Our target is a glutaredoxin, a small redox protein, from Thermodesulfobacteriota. The site we care about spans a helix and nearby loops, and it is rich in arginine.

Here is the target: MSKMIIYGKPTCPHTRRALEAYPDAEFVDVLMSAEDLNKMLELSGGKRRIPVIVEDGNVTIGYNRGS

And here is our starting binder, an antibody Fv: VH: QVQLQESGAEVMKPGASVKISCKATGYSSTKDTNEWVKQRPGHGLEWIGEIFLGSGKTYYNEKFKGKATFTADTSSNTAYMQLSSLTSEDSAVYYCAREDEDEEYWGQGTTLTVSS VL: DIELTQSPATLSVTPGDSVSLSCRASQSDDDSLHWYQQKSHESPRLLIKYASTRASGIPSRFSGSGSGTDFTLSINSVETEDFGMYFCQQDGEDPVTFGGGTKLEIK

Backbone model:
């Protein structure tokens, strides 16, 4: 099974949409921990755009606006 | 490829309710969200909220709670918005919108006129 | 709510001119800021997503820039089909909000 982690904020529409699309993903609320925010920023290369979605080592920044 | 077709223009009396439909044709996924937007001259664009098509789960802009109610019928790829207790402030063009991986799609708009 | 303030309200230009439209957010939207075009009697059309990425099929004369709270849509060499309304939208924080728009009109 793929393991997926979604970093974001509950008040972000794109984070909400990602969580609804992948209900089994682990959610990391970056508002609850400076450490988790820093982990997200390391994964995104410093970009604050959310959600940051990690699946099997692959990092996607953003949800459902295409590439 | 994806096209959103909204129901036709409506003329309503104050106090009535109306149900606007938004039918998608072409590719559509139960992982998609259908959004609704209001546009009045001089008031710009206002986001009403969204419905998640797979679960039927809804999120409303606080300004429209109690005014708008979203439903969806996945078998027909149609989302609905009901507006209740209509007043002249509800006269507007109402758009539905969805996005896929590459593009964002908008319906053609439904004009609602509430005349007293 | 995040307020988006667009300026100028109206921009009168001649085809061939290059222009910039401003959108300022009342607080950071994490660059989840998008630009739309709306022509008379038409639905909105996405031009730029995430501040700077052109949407599919959008001519290269359209570009976006900015971050944080200060964003710009640039149109290089305006064409006659470009006249209409332009607005920014943020969806980084609930509720989704739109700017008041900039009207691009022929001089």

Numbering runs sequentially along each chain. Binder residues are marked VH or VL, and all others belong to the target. Every structure and every change in binding we discuss is computed, not measured.

## Mutant 1

Introducing VH p.Phe52Tyr and VL p.Tyr50His is predicted to raise binding. The new tyrosine, in CDR-H2, stays against target Glu20 but leaves Ala21. The histidine, in CDR-L2, keeps the contact with Arg49 and adds Arg65. Nearby, VL Asp31 gains a salt bridge to Arg49, while VL Asp30 loses its bridge to Lys9. We cannot divide the credit, and both substitutions enter the current lead.

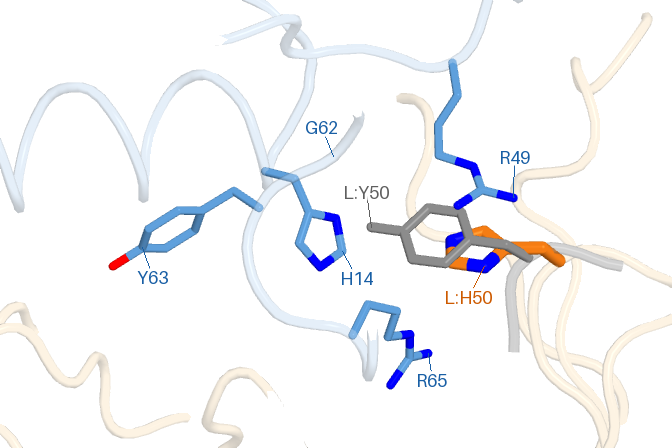
VL p.Tyr50His near target Arg49 and Arg65, with the old side chain gray, the new one orange and target residues blue. In every panel, a dashed line is a polar contact in that particular model; some don't hold up in repeat predictions, and the text doesn't count them.

## Mutant 2

With VH p.Tyr59Lys and VH p.Asp102Gly, the modelled grip loosens sharply. The tyrosine rests against target Arg16, and lysine puts a positive charge there, probably causing repulsion. VH position 102 is peripheral before and after, but VH Glu99, also in CDR-H3, loses its salt bridge to Arg17.

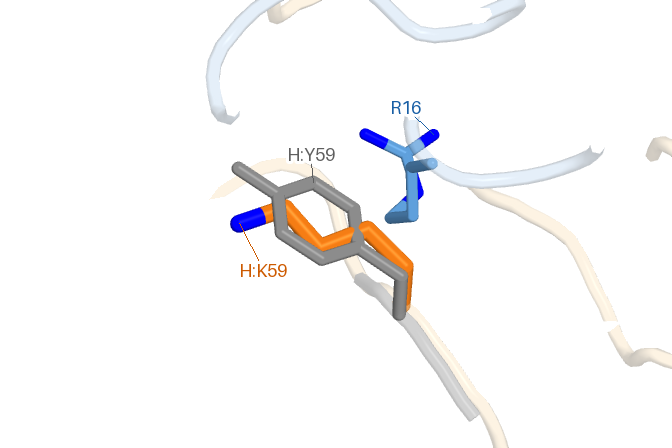
VH p.Tyr59Lys beside target Arg16.

## Mutant 3

VH p.Glu35Asp with VH p.Tyr52Phe makes predicted binding weaker. The shorter acid still pairs with target Arg17, and phenylalanine touches Arg16 and Arg17 as well as Glu20. VH Glu99 loses contact with Arg65, but the contacts offer no clear explanation.

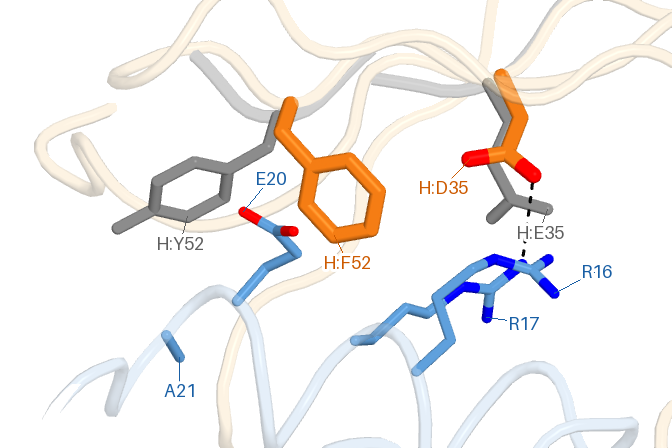
VH p.Glu35Asp and p.Tyr52Phe near target Arg16, Arg17 and Glu20.

## Mutant 4

Introducing VH p.Asp32Asn is expected to raise binding. This CDR-H1 aspartate has no stable partner, whereas asparagine hydrogen-bonds to target Tyr63 and Asn64. The two side chains are similar in size, but the amide can donate hydrogen bonds, which likely explains the gain. It joins the current lead.

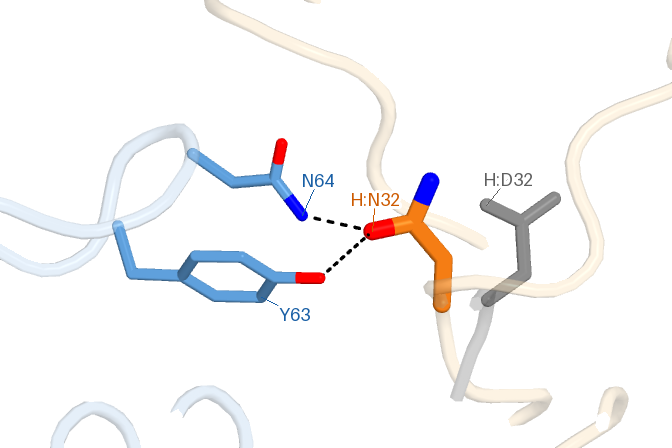
VH p.Asp32Asn beside target Tyr63 and Asn64.

## Mutant 5

The predicted grip of the VH p.Asn32Gln, VH p.Tyr59Leu mutant loosens greatly. Glutamine keeps the amide but loses the bonds to target Tyr63 and Asn64, perhaps because it is too long. Leucine still touches Arg16, though without an aromatic face to offer it. VH Tyr52 also trades its contacts with Arg16 and Arg17 for Ala21 and the Glu20 backbone.

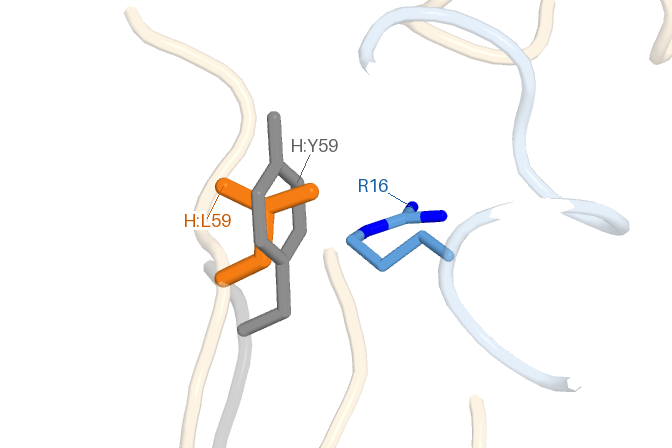
VH p.Tyr59Leu beside target Arg16.

## Mutant 6

Pairing VH p.Asn32Gln with VL p.His50Gln makes computed binding weaker. Again the bonds to target Tyr63 and Asn64 disappear. The VL histidine lies against Arg49 and Arg65 and hydrogen-bonds to the latter's backbone, while glutamine only grazes them. Either loss could matter.

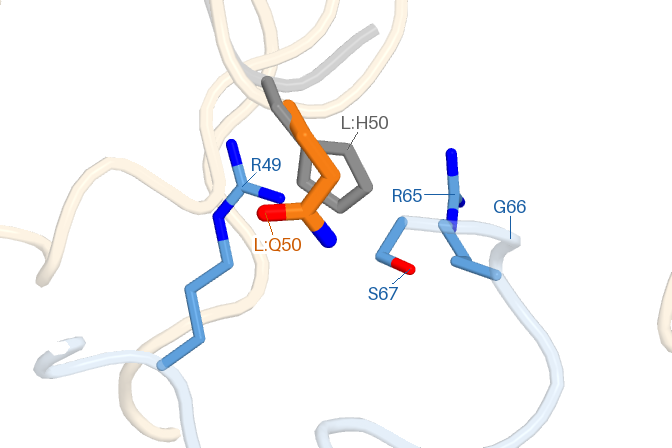
VL p.His50Gln near target Arg49, Arg65 and Gly66.

## Mutant 7

Introducing VH p.Asn32His and VH p.Glu101Ile lowers predicted binding. Histidine merely brushes target Asn64, giving up asparagine's hydrogen bonds. In CDR-H3, isoleucine loses the bonds that glutamate's backbone makes to Asn64 and Arg65, so its branched side chain may shift the loop.

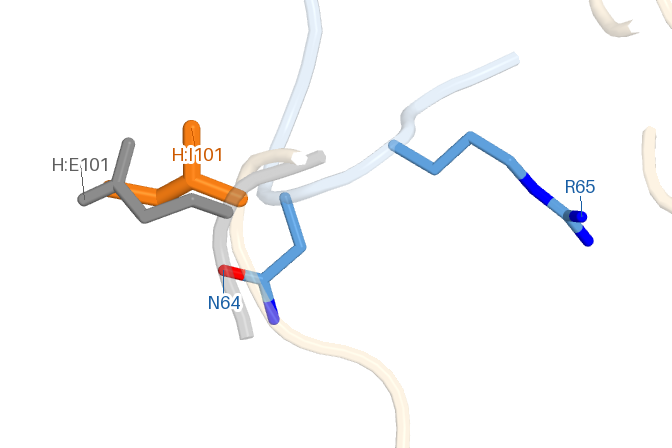
VH p.Glu101Ile near target Asn64 and Arg65.

## Mutant 8

With VH p.Glu35Asn and VH p.Ser55Tyr, the computed grip becomes far looser. Asparagine reduces the salt bridge with target Arg17 to a hydrogen bond. Tyrosine lies against Glu20, which serine hardly reaches, and bonds to its backbone. But VH Glu50 now sits near that same acid, and VH Asn32 loses its bond to Asn64. Poorer charge pairing plausibly outweighs the added contact.

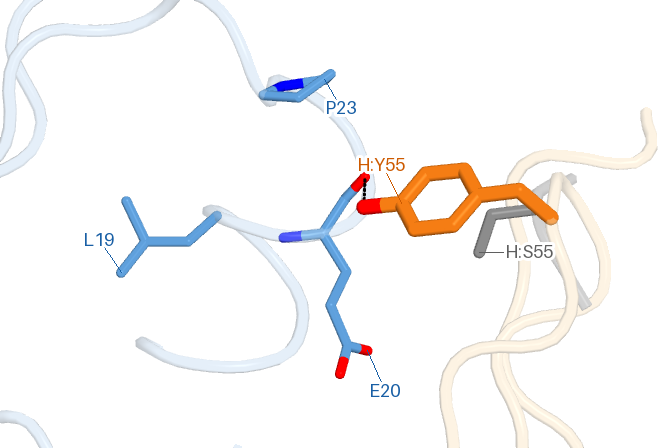
VH p.Ser55Tyr near target Leu19, Glu20 and Pro23.

## Mutant 9

VL p.His50Asn with VL p.Asp91Asn makes modelled binding much weaker. VL position 50 keeps target Arg49 but lets go of Arg65. In CDR-L3, VL position 91 keeps His14 but, now neutral, loses its salt bridge to Arg65. VL His34 and VL Gln89 release that arginine too, suggesting that its pocket depends on several residues together.

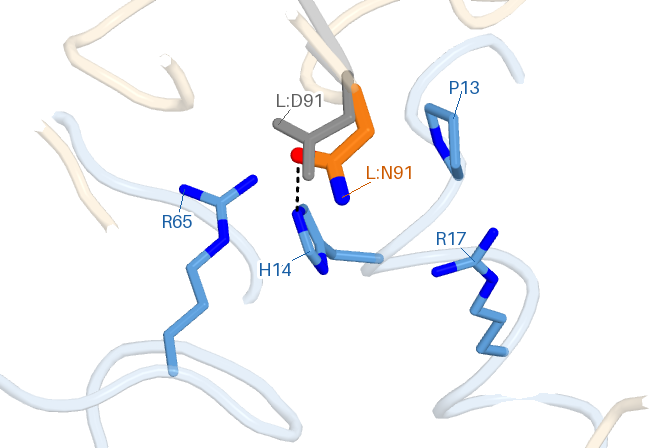
VL p.Asp91Asn near target His14 and Arg65.

## Mutant 10

Introducing VH p.Ser55Gly and VL p.Asp94Arg is predicted to lower binding severely. The serine only skims target Glu20, but the aspartate touches Thr11 and Pro13 and forms a salt bridge with Arg16. Reversing that charge could repel Arg16. However, this mutant cannot be placed reliably on the target, so its contacts are unknown.

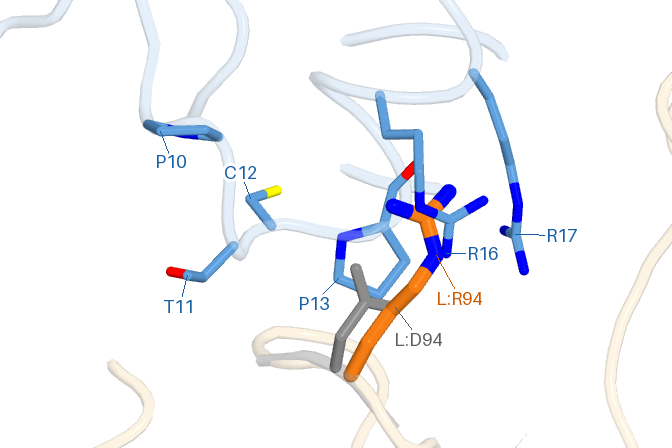
VL p.Asp94Arg, laid onto the current lead's pose, near target Thr11, Pro13 and Arg16.

## Mutant 11

The modelled grip of the VH p.Glu35Gln, VL p.Asp94Ser mutant loosens. Their salt bridges, to target Arg17 and Arg16 respectively, become hydrogen bonds, and serine no longer rests against Thr11 and Pro13. VH Lys57 also loses its bridge to Glu20. Neutral partners seem to serve these arginines less well.

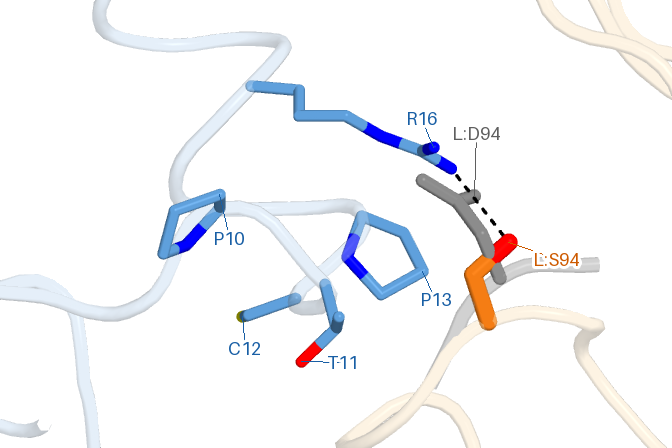
VL p.Asp94Ser near target Thr11, Pro13 and Arg16.

## Mutant 12

VH p.Tyr52Phe with VH p.Lys57Arg makes predicted binding weaker. Phenylalanine stays against the target helix but lacks the hydroxyl for hydrogen bonding to Arg16. Arginine preserves lysine's salt bridge to Glu20 but not its close packing, and VH Asn32 loses its bond to Asn64. These small losses may add up.

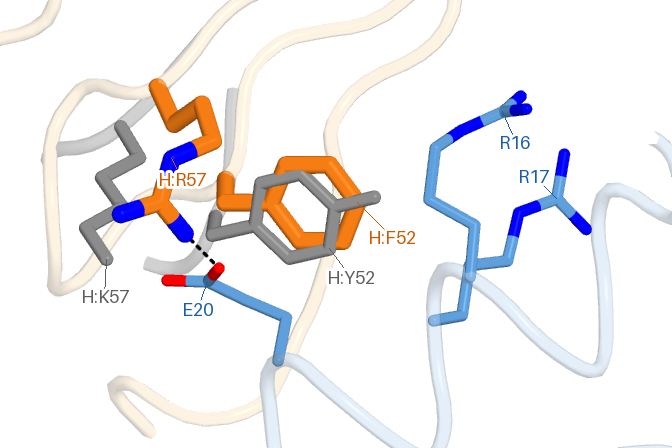
VH p.Tyr52Phe and p.Lys57Arg near target Arg16, Arg17 and Glu20.

## Mutant 13

Introducing VH p.Tyr52Thr and VH p.Asp100Asn lowers computed binding. Threonine hydrogen-bonds to target Glu20, but gives up tyrosine's bond to Arg16 and its coverage of Arg17 and Glu20. VH Lys57 and VH Asn32 lose their bonds to Glu20 and Asn64. VH position 100 stays marginal, so the missing ring is the likelier cause, though it is not tested alone.

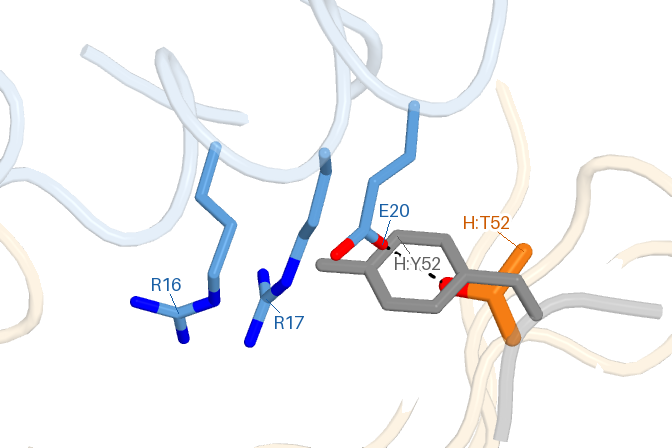
VH p.Tyr52Thr near target Arg16, Arg17 and Glu20.

## Mutant 14

With VL p.Gly92Asp and VL p.Val96Ile, the predicted grip tightens. Where glycine offers little, aspartate forms a salt bridge with target Lys9, taking over from VL Glu93, which also exchanges its hydrogen bond to Thr11 for packing. Isoleucine sits against Pro13 as valine does, perhaps filling the space better. Either may help, and both CDR-L3 substitutions join the current lead.

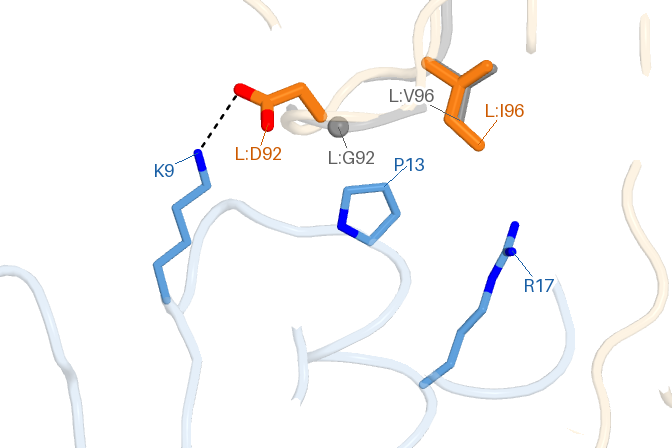
VL p.Gly92Asp and p.Val96Ile near target Lys9 and Pro13.

## Mutant 15

VH p.Thr33Pro with VL p.Glu93Asp makes expected binding far weaker. Locally, we see little reason: proline contacts target Arg17 more closely than threonine, and aspartate hydrogen-bonds to Thr11 where glutamate leans on it. But VH Lys31 loses its backbone bond to Tyr63, and VH Glu50 its packing against Arg17. Proline may be distorting CDR-H1.

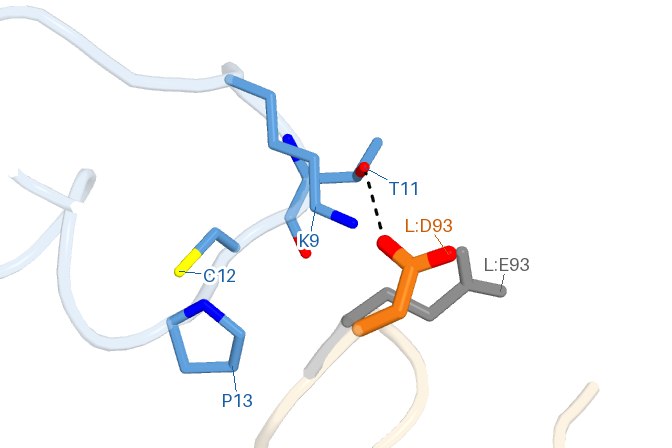
VL p.Glu93Asp near target Lys9 and Thr11.

## Mutant 16

Introducing VH p.Thr33Pro with VL p.Lys49Asn greatly lowers predicted binding. Asparagine replaces an unengaged framework lysine and hydrogen-bonds to target Arg65. Yet proline again presses against Arg17, the same VH Lys31 and VH Glu50 contacts vanish, and VH Glu99 loses its bond to the Arg65 backbone. The repetition points toward proline without isolating it.

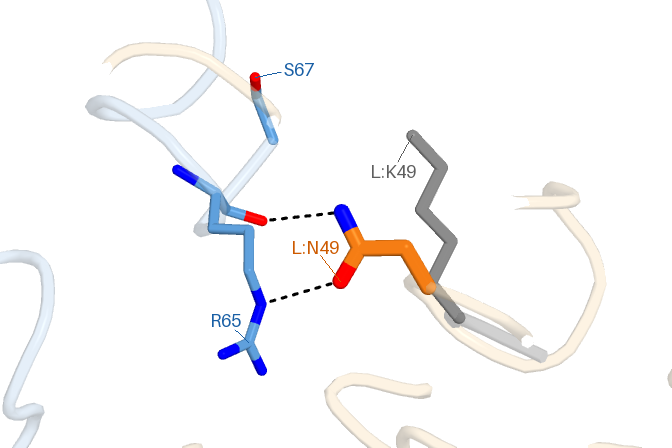
VL p.Lys49Asn near target Arg65 and Ser67.

## Mutant 17

The computed grip of the VL p.Gln89Asp, VL p.Asp94Leu mutant loosens dramatically. Aspartate loses glutamine's hydrogen bond to target Arg65, probably falling short despite its complementary charge. Leucine keeps the backbone bond to Thr11 and touches Arg16, but cannot form the salt bridge. VH Glu50 loses its bridge to Arg16 as well.

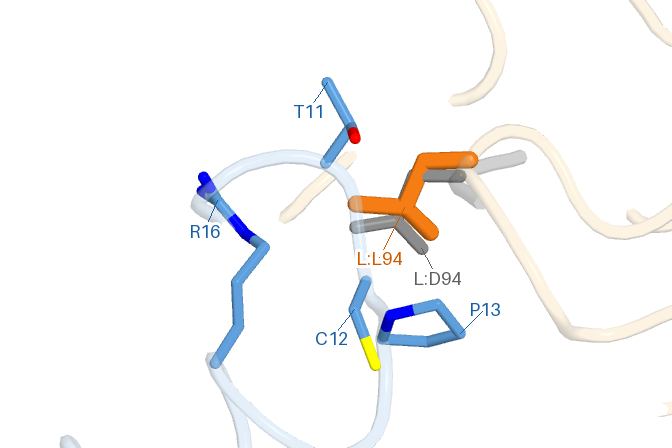
VL p.Asp94Leu near target Thr11, Pro13 and Arg16.

## The design and its target

Our best design is mutant 14, carrying VH p.Asp32Asn and p.Phe52Tyr with VL p.Tyr50His, p.Gly92Asp and p.Val96Ile. It is predicted to bind far better than the start, with moderate confidence in the modelled interface.

Here is its sequence: VH: QVQLQESGAEVMKPGASVKISCKATGYSSTKNTNEWVKQRPGHGLEWIGEIYLGSGKTYYNEKFKGKATFTADTSSNTAYMQLSSLTSEDSAVYYCAREDEDEEYWGQGTTLTVSS VL: DIELTQSPATLSVTPGDSVSLSCRASQSDDDSLHWYQQKSHESPRLLIKHASTRASGIPSRFSGSGSGTDFTLSINSVETEDFGMYFCQQDDEDPITFGGGTKLEIK

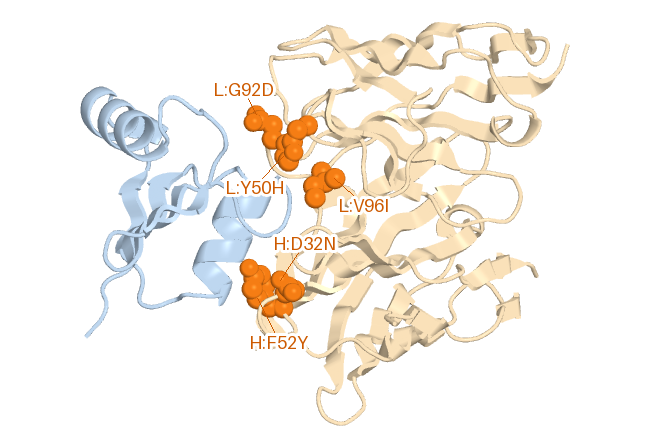
The whole complex, with the target pale blue, the binder pale orange and side chains that differ from the start as orange spheres.

So what does this target want? Most substitutions come in pairs, so we are inferring, but the predictions favor acids placed within reach of its basic residues. VH Glu35, VH Glu50 and VH Glu99 meet Arg17, while VH Glu50 and VL Asp94 meet Arg16. VL Asp92 pairs with Lys9, and VL Asp31 with Arg49. Around Arg65, VL Asp91 and VH Glu104 supply charge, supported by VL Gln89 and VL His50.

They also favor tyrosines at VH 52 and 59 against the helix, lysine at VH 57 for Glu20, and a hydrophobic side chain at VL 96 against Pro13. The clearest single preference is a short amide at VH 32, facing Asn64.

They disfavor neutralizing the acids that pair with arginines, placing positive charge beside Arg16, lengthening the side chain at VH 32, and putting proline at VH 33.